Student: How does a small helical binder hold a site that mixes oily side chains with exposed backbone and scattered charges? The target is a bacterial SRPBCC domain-containing protein: MRELETEIHINARPETVWSILTDFSSYPDWNPFISKISGLVEVGETLEVCVSPPGGKELVFKPTVLVAAENSELRWIGRFLTSAIFEGEHVFTIIPNGDGCFLTQNEQFKGVLVPLMWNSLTTSTRAGFEQMNRALKARAEKRARSSSVE

The starting design is a 70-residue minibinder: DDDERREEREEVEDEARQVEFFIEILEEELEQMDDGDEGDRKAKEKAREIIRILKKYLAKLLEILAAFDQ

In silico complex, binder last:
Amino acid sequence: MRELETEIHINARPETVWSILTDFSSYPDWNPFISKISGLVEVGETLEVCVSPPGGKELVFKPTVLVAAENSELRWIGRFLTSAIFEGEHVFTIIPNGDGCFLTQNEQFKGVLVPLMWNSLTTSTRAGFEQMNRALKARAEKRARSSSVE
Amino acid sequence: DDDERREEREEVEDEARQVEFFIEILEEELEQMDDGDEGDRKAKEKAREIIRILKKYLAKLLEILAAFDQ
Repeated sequence: MRELETEIHINARPETVWSILTDFSSYPDWNPFISKISGLVEVGETLEVCVSPPGGKELVFKPTVLVAAENSELRWIGRFLTSAIFEGEHVFTIIPNGDGCFLTQNEQFKGVLVPLMWNSLTTSTRAGFEQMNRALKARAEKRARSSSVE
Repeated sequence: DDDERREEREEVEDEARQVEFFIEILEEELEQMDDGDEGDRKAKEKAREIIRILKKYLAKLLEILAAFDQ
């Protein structure tokens, strides 16, 4: 099994991070990696996810939601052609830590294409996850600061 | 009807873009592999075979798209 994982600390409540993560209509405003996402955040639903790496081609995935645990975990699974060829399972995990939280992004890859594409997958995908992590952190912390001023 | 035909065409177009994306990634990986290393040589042969199959599939998808445009 081949796997990527990133982690970032966010100075905002898990609820704030979750609200941003699941507000799909706002993704074009803040997310440099997932330029558009649509669908219902419910187990069994199929989403449409547009990944737009800088200077690269847009790729559309249609994953199925496996877990939508409020304030804790959003998990989906997608494939190219069949699971035997290429499959990716993506997990956002929000772990409370004091007044803030840790956000992890994990992707598990399976299929015959994965070893053949591993260098490209690890390079571009990790960079994209880290860009998204930083953007999500910035948006969540800005929202938290605005709420504390009241 | 025209909306159903348009939706069917979009699905084929989306799949063709996915196939093109994976072909491009595989071709980039192939260019970085060293012929002198036995492990890379076997991986190159496998990648070439998969690229060939995907290109045949892509050609079929493009024929279907051309039929929609007539």

Tutor: It has to cover the oily surface while giving partners to the polar groups it shields from water. Its first helix lies against the target's Leu59, Phe80, Phe86, Leu113, Leu116 and Met117, and its second adds some packing. All structures and outcomes here are computed predictions, not measurements. Each variant is built on the best so far, the working design, and compared with it.

Student: The binder's Leu26 packs against the target's Leu116. Would Leu26Phe hurt the grip?

Tutor: Yes, predicted binding weakens greatly, and no reliable bound arrangement emerges. Both side chains are oily, so the likely trouble is fitting a wide, rigid ring where leucine sits.

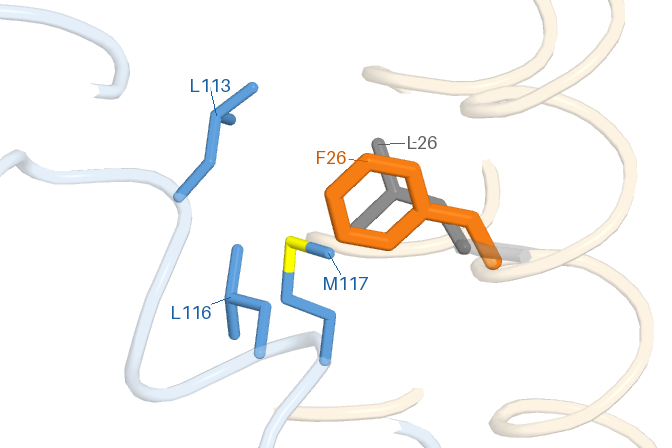
Leu26Phe near the target's Leu113, Leu116 and Met117, with the old side chain gray, the new one orange and target residues blue. Throughout, dashed lines are the polar contacts of just the one model drawn; the text follows the consensus of the predictions, so the two can differ.

Student: Ala47, in the second helix, only grazes the target's Leu116. Before I order Ala47Gln, does it hurt binding?

Tutor: No, it is predicted to be essentially neutral. Glutamine hydrogen-bonds to Leu116's backbone and a salt bridge forms elsewhere, but the binder's Lys46 and Ile50 lose their packing. The gains and losses may cancel, and Ala47 stays.

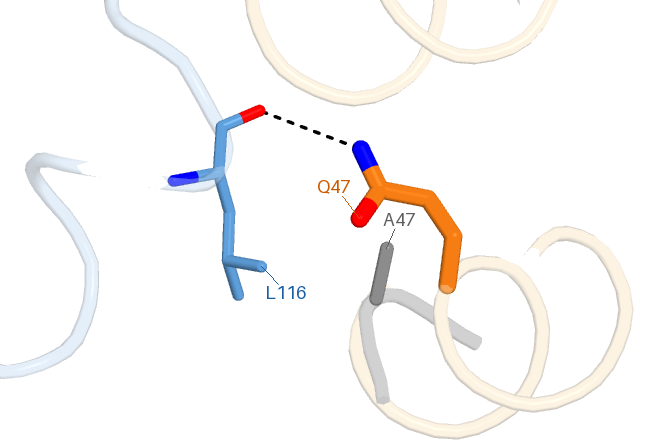
Ala47Gln beside the target's Leu116.

Student: The binder's Gln18 hydrogen-bonds to the backbone of the target's Val60 and rests on Phe80. Will the target be bound less tightly after Gln18Asn?

Tutor: No, about equally tightly in the prediction. The shorter amide keeps both interactions, which probably explains it. Gln18 remains.

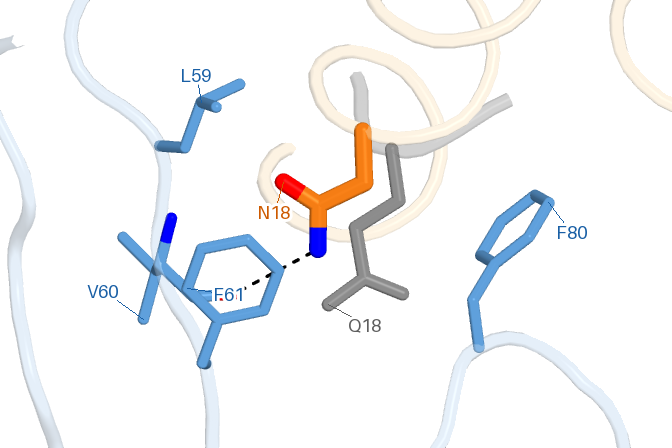
Gln18Asn with the target's Leu59, Val60, Phe61 and Phe80.

Student: The binder's Asp3 has no lasting contact with the target. Would you expect Asp3Ala to loosen the hold?

Tutor: No, the modelled hold is essentially unchanged. Alanine makes no steady contact either, and the substitution is not kept.

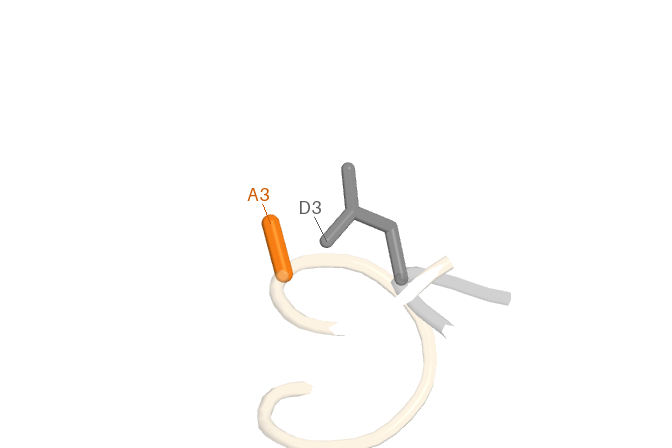
Asp3Ala, with no target residue near enough to draw.

Student: The binder's Phe21 lies against the target's Leu59. Explain what Phe21Met does to binding.

Tutor: It leaves predicted binding about the same. Methionine also packs on Leu59, suggesting that a flexible nonpolar chain can stand in for the ring. The working design retains Phe21.

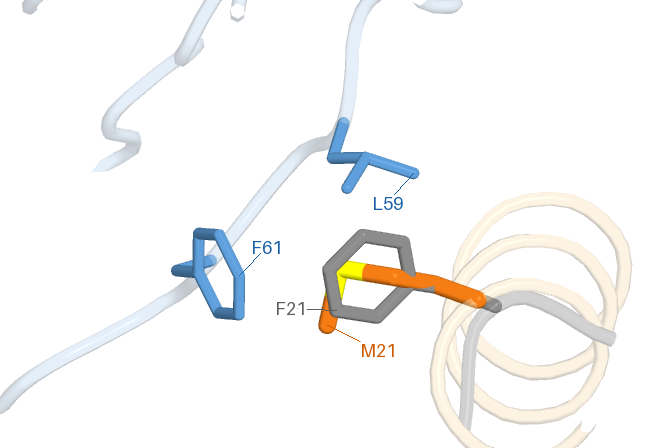
Phe21Met next to the target's Leu59 and Phe61.

Student: The binder's Phe22 nestles among the target's Phe80, Phe86, Leu113 and Met117. Would Phe22Tyr hurt the grip?

Tutor: Yes, it is predicted to weaken binding, so Phe22 stays. Tyrosine touches the same residues, but its hydroxyl probably gives up water without finding a partner in these oily surroundings.

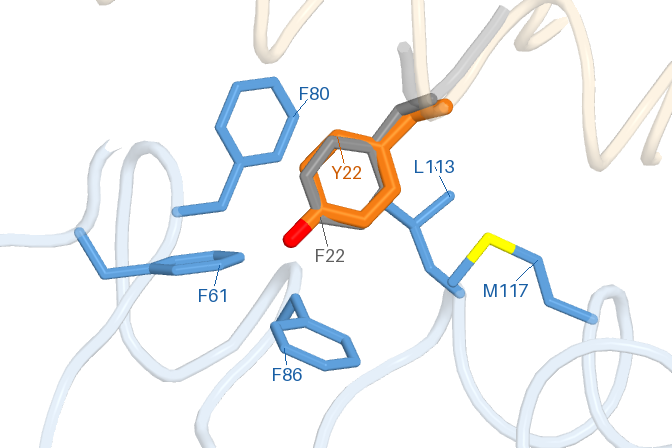
Phe22Tyr among the target's Phe61, Phe80, Phe86, Leu113 and Met117.

Student: The binder's Ile25 leans on the target's Met117. Before Ile25Leu goes on the order sheet, does it hurt binding?

Tutor: No, it is predicted to help, and it enters the working design. Leucine keeps Met117 and also reaches Ser120 and Leu121, while the binder's Glu29 gains a hydrogen bond to the target's Asn119. Branching farther from the backbone seems to fit this spot better.

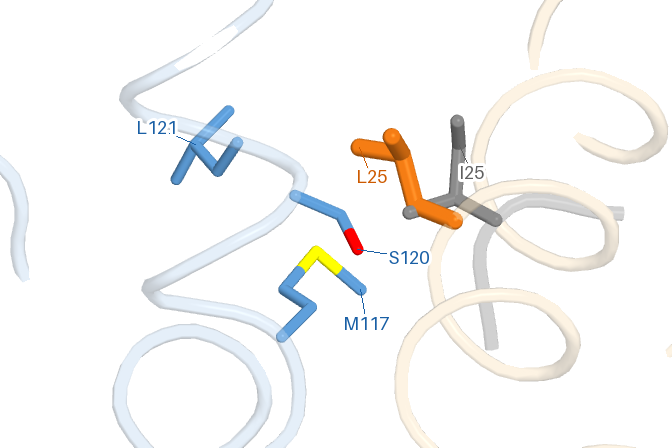
Ile25Leu with the target's Met117, Ser120 and Leu121.

Student: Back to Gln18, which touches the target's Val60 backbone and Phe80. Will the target be bound less tightly after Gln18Ser?

Tutor: No, about as tightly, by the prediction. Serine preserves both contacts, so this small polar residue apparently does the same job. Nearby binder residues pick up contacts without a clear benefit, and serine is not adopted.

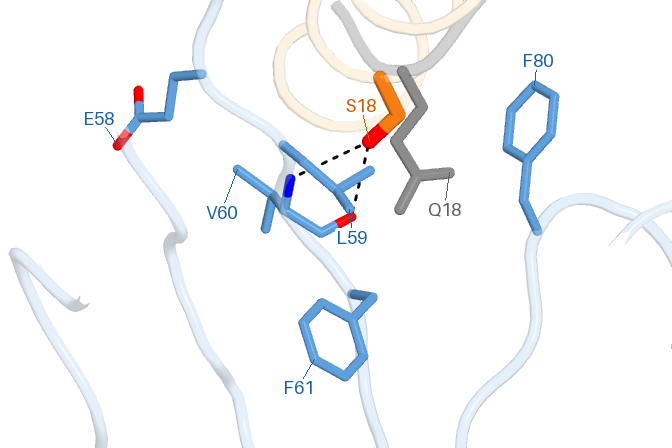
Gln18Ser alongside the target's Glu58, Leu59, Val60, Phe61 and Phe80.

Student: Would you expect Gln18Val, at that same spot by Val60 and Phe80, to loosen the hold?

Tutor: No, the modelled hold tightens, and Val18 is carried forward. The hydrogen bond goes, as does some second-helix packing, but valine sits against both Phe61 and Phe80 of the target. A compact nonpolar group seems worth more beside those rings than the polar bond.

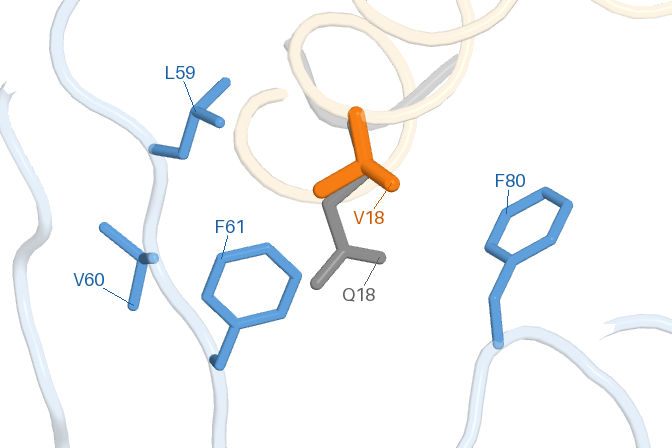
Gln18Val with the target's Leu59, Val60, Phe61 and Phe80.

Student: The binder's Phe21 touches Leu59, Phe22 sits in its oily cluster, and Glu29 hydrogen-bonds to the target's Asn119 and Ser120. Explain what Phe21Met/Phe22Met/Glu29Thr does.

Tutor: It severely impairs predicted binding, leaving no trustworthy docked structure, and is dropped. Phe21Met was tolerated alone earlier, so suspicion falls on losing the ring at 22 or the carboxylate at 29, but these cannot be separated.

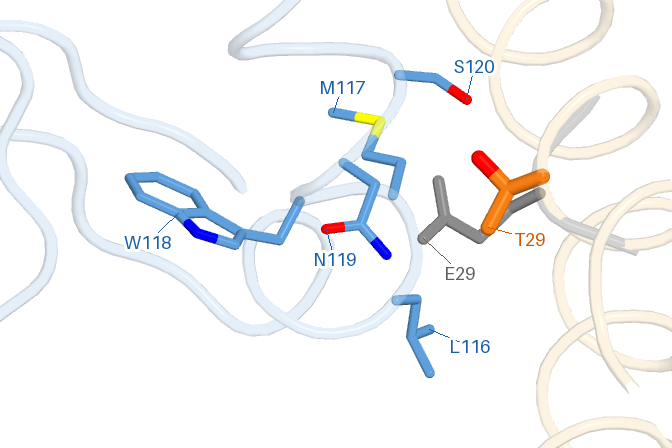
Glu29Thr, laid onto the working design's pose, near the target's Leu116 through Ser120.

Student: Glu29 reaches both backbone and side chains at the target's Asn119 and Ser120. Would Glu29Asp hurt the grip?

Tutor: No, it is predicted to improve it, and Asp29 joins the working design. Aspartate gives up the bond to Asn119's side chain, keeps the others and adds one to Trp118's backbone. Backbone NH groups near the start of a helix often welcome a carboxylate, and the shorter chain may place it more neatly.

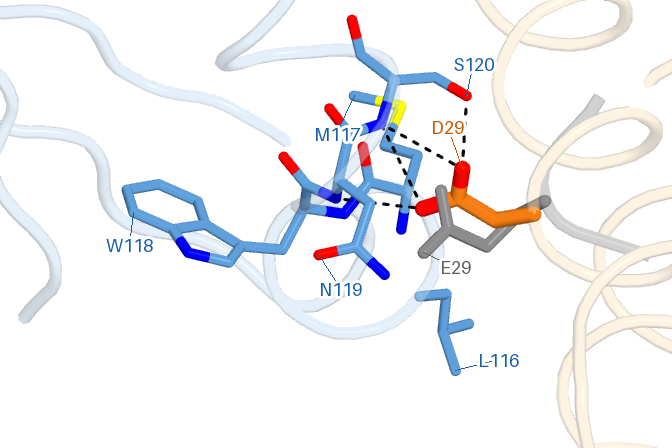
Glu29Asp against the target's Leu116, Met117, Trp118, Asn119 and Ser120.

Student: The binder's Leu26 now touches the target's Met117 as well as Leu116. Before I order Leu26Phe in this setting, does it hurt binding?

Tutor: Yes, predicted binding suffers badly, again without a dependable pose. The changes nearby have apparently made no room for a ring, and Leu26 stays.

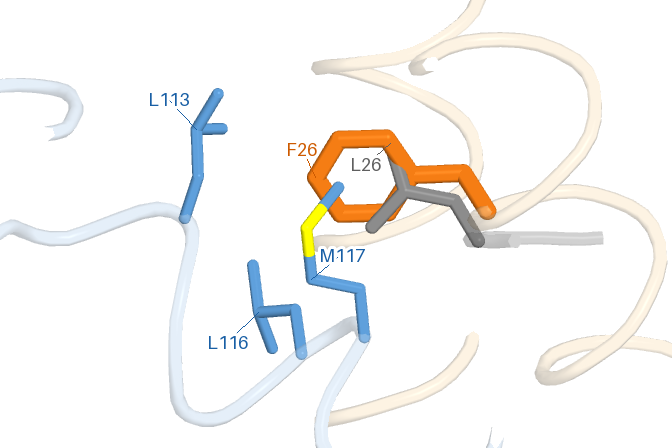
Leu26Phe near the target's Leu113, Leu116 and Met117.

Student: The binder's Glu11 pairs with the target's Lys62, Phe21 covers Pro53 and Leu59, and the binder's Tyr57 brushes Leu81. Will the target be bound less tightly after Glu11Asp/Phe21Arg/Tyr57Lys?

Tutor: Yes, less tightly in the prediction, so none is kept. Asp11 holds the salt bridge and the new lysine packs on Leu81. Arg21 keeps Leu59 and hydrogen-bonds to Ser124, but loses Pro53, while the binder's Asp14 comes close to the like-charged Glu48 of the target. Charge on the oily patch at 21 is a plausible cost, though this variant cannot isolate it.

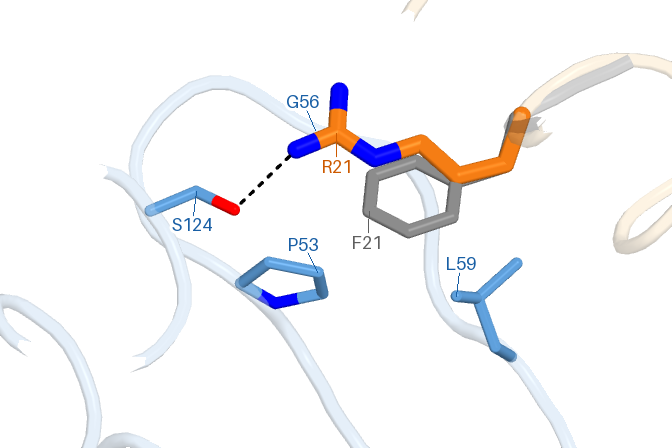
Phe21Arg with the target's Pro53, Gly56, Leu59 and Ser124.

Student: The binder's Glu10 and Glu45 make no steady target contact, and Ile50 packs on the target's Leu116. Would you expect Glu10Lys/Glu45Arg/Ile50Ala to loosen the hold?

Tutor: No, the computed hold tightens, and all three are carried forward. Lys10 forms a salt bridge with the target's Glu48, although the binder's Asp14 also sits near that acid. Arg45 has no steady contact, Ala50 only skims Leu113 and Leu116, and the binder's Leu54 gains packing on Leu113. The charge pair or a better-seated second helix could be responsible, but no single substitution can take the credit.

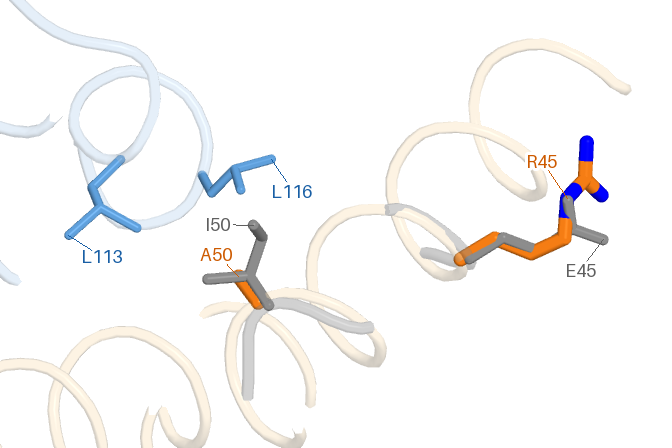
Ile50Ala and Glu45Arg, with the target's Leu113 and Leu116.

Student: The binder's Asp14 lies by the target's Glu48 and Val60, Val18 touches Phe61 and Phe80, and Phe22 occupies its cluster. Explain what Asp14Asn/Val18Phe/Phe22Tyr does.

Tutor: It impairs predicted binding and is set aside. Asn14 hydrogen-bonds to Val60's backbone, Phe18 spreads onto Leu59 and Val60, and Tyr22 keeps the same neighbours. However, the binder's Lys10 loses its salt bridge, and some packing elsewhere disappears. Phe22Tyr was unfavorable alone and may be again, so the other two remain unjudged.

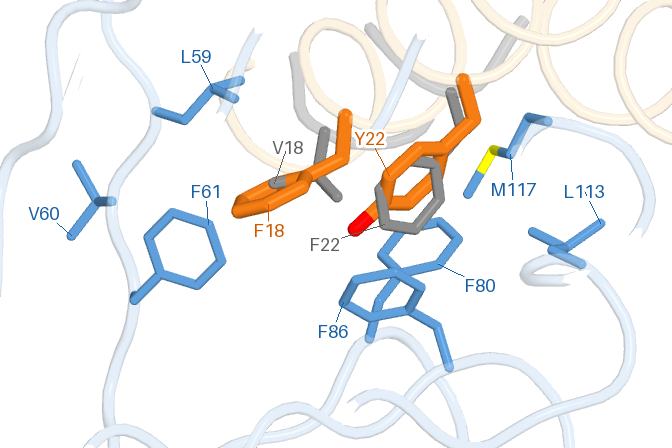
Phe22Tyr and Val18Phe with the target's Leu59, Val60, Phe61, Phe80, Phe86, Leu113 and Met117.

Student: With Phe21 still covering the target's Pro53 and Leu59, would Phe21Arg alone hurt the grip?

Tutor: Yes, predicted binding weakens sharply, and Phe21 stays. Arginine retains Leu59 but not Pro53. The binder's Leu25 also leaves Met117, and its Glu20 loses a salt bridge to the target's Lys57. Since methionine was tolerated, this position seems to need nonpolar character more than a ring.

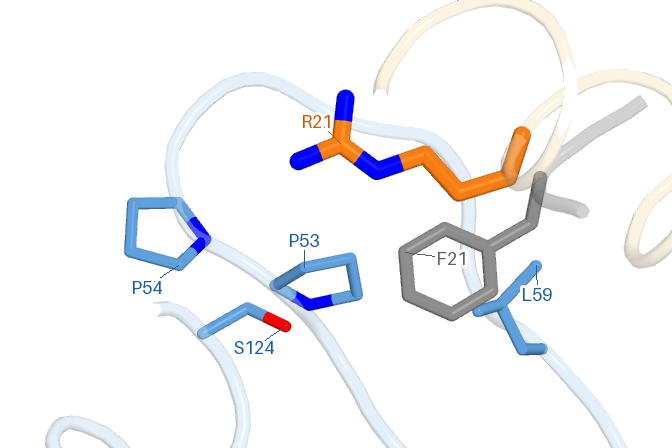
Phe21Arg near the target's Pro53, Pro54, Leu59 and Ser124.

Student: The binder's Asp29 hydrogen-bonds along the target's Trp118, Asn119 and Ser120. Before I order Asp29Trp, does it hurt binding?

Tutor: Yes, modelled binding suffers greatly, so Asp29 remains. Tryptophan packs on Leu116 and bonds to its backbone, but the earlier network vanishes, and the binder's Phe21, Phe22 and Leu54 each lose packing. An indole cannot accept hydrogen bonds as a carboxylate does, and its bulk probably shifts the binder.

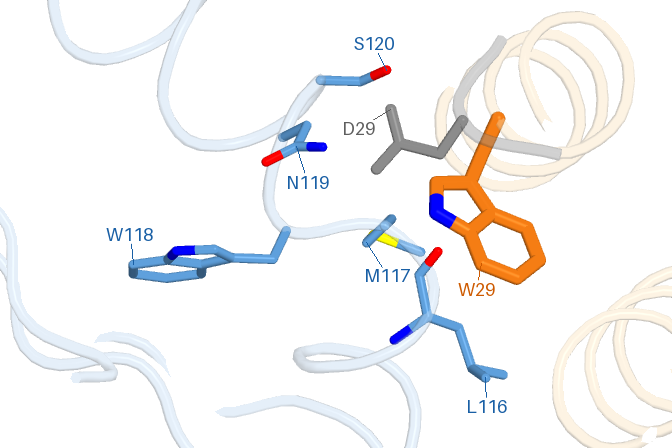
Asp29Trp beside the target's Leu116, Met117, Trp118, Asn119 and Ser120.

Student: The binder's Glu11 forms a salt bridge with the target's Lys62. Will the target be bound less tightly after Glu11Asp alone?

Tutor: No, about equally tightly in the model. The bridge survives, perhaps because the flexible lysine can meet either acid. Glu11 is retained.

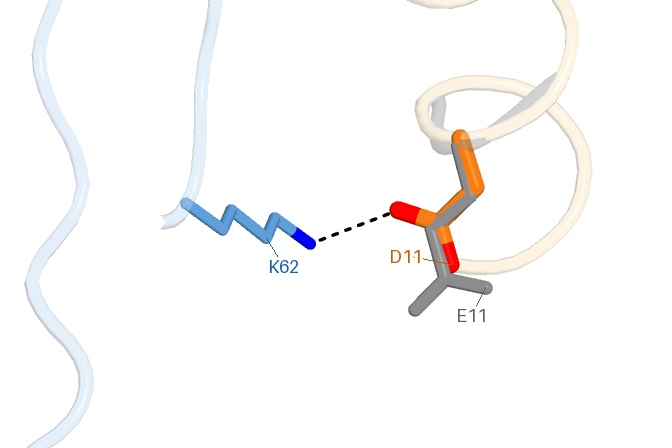
Glu11Asp with the target's Lys62.

Student: The binder's Lys10 pairs with the target's Glu48, Leu26 packs on Leu116 and Met117, and Tyr57 rests on Leu81. Would you expect Lys10Arg/Leu26Tyr/Tyr57Asp to loosen the hold?

Tutor: Yes, the predicted hold loosens drastically, with no credible bound arrangement, and the variant is discarded. An aromatic ring at 26 is the natural suspect after Leu26Phe, though the other substitutions may contribute.

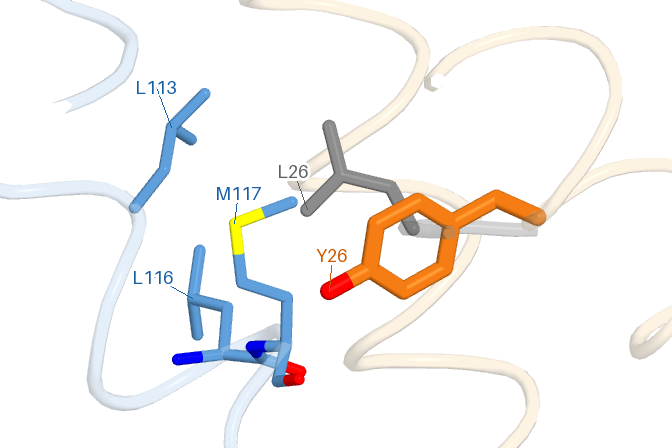
Leu26Tyr near the target's Leu113, Leu116 and Met117.

Student: Which design comes out best overall?

Tutor: The one carrying Glu10Lys/Gln18Val/Ile25Leu/Glu29Asp/Glu45Arg/Ile50Ala. It is predicted to bind far better than the start, with a confidently modelled interface. Its sequence is: DDDERREERKEVEDEARVVEFFIELLEEDLEQMDDGDEGDRKAKRKAREAIRILKKYLAKLLEILAAFDQ

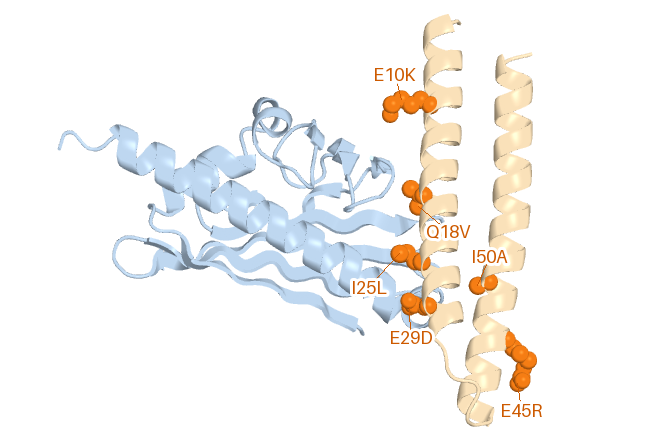
The final complex, with the target pale blue, the binder pale orange and side chains that differ from the start as orange spheres.

Student: So what does this target want from a binder?

Tutor: The predictions favor a well-fitted oily face on the first helix. That means valine at 18 against the target's Phe61 and Phe80, a nonpolar residue at 21 over Leu59, and phenylalanine at 22 among Phe80, Phe86, Leu113 and Met117. Leucines at 25 and 26 continue the face across Leu116, Met117 and Leu121. At its end, a short carboxylate at 29 meets the target's backbone from Trp118 to Ser120.

Around that core, the binder's Glu7 and Glu11 pair with the target's Lys62, Glu20 with Lys57, and Lys10 with Glu48, while the second helix adds packing through Lys46, Leu54 and Tyr57. The individual worth of these outer contacts is less certain. The predictions argue against a hydroxyl on the ring at 22, arginine at 21, an aromatic ring at 26 and tryptophan at 29.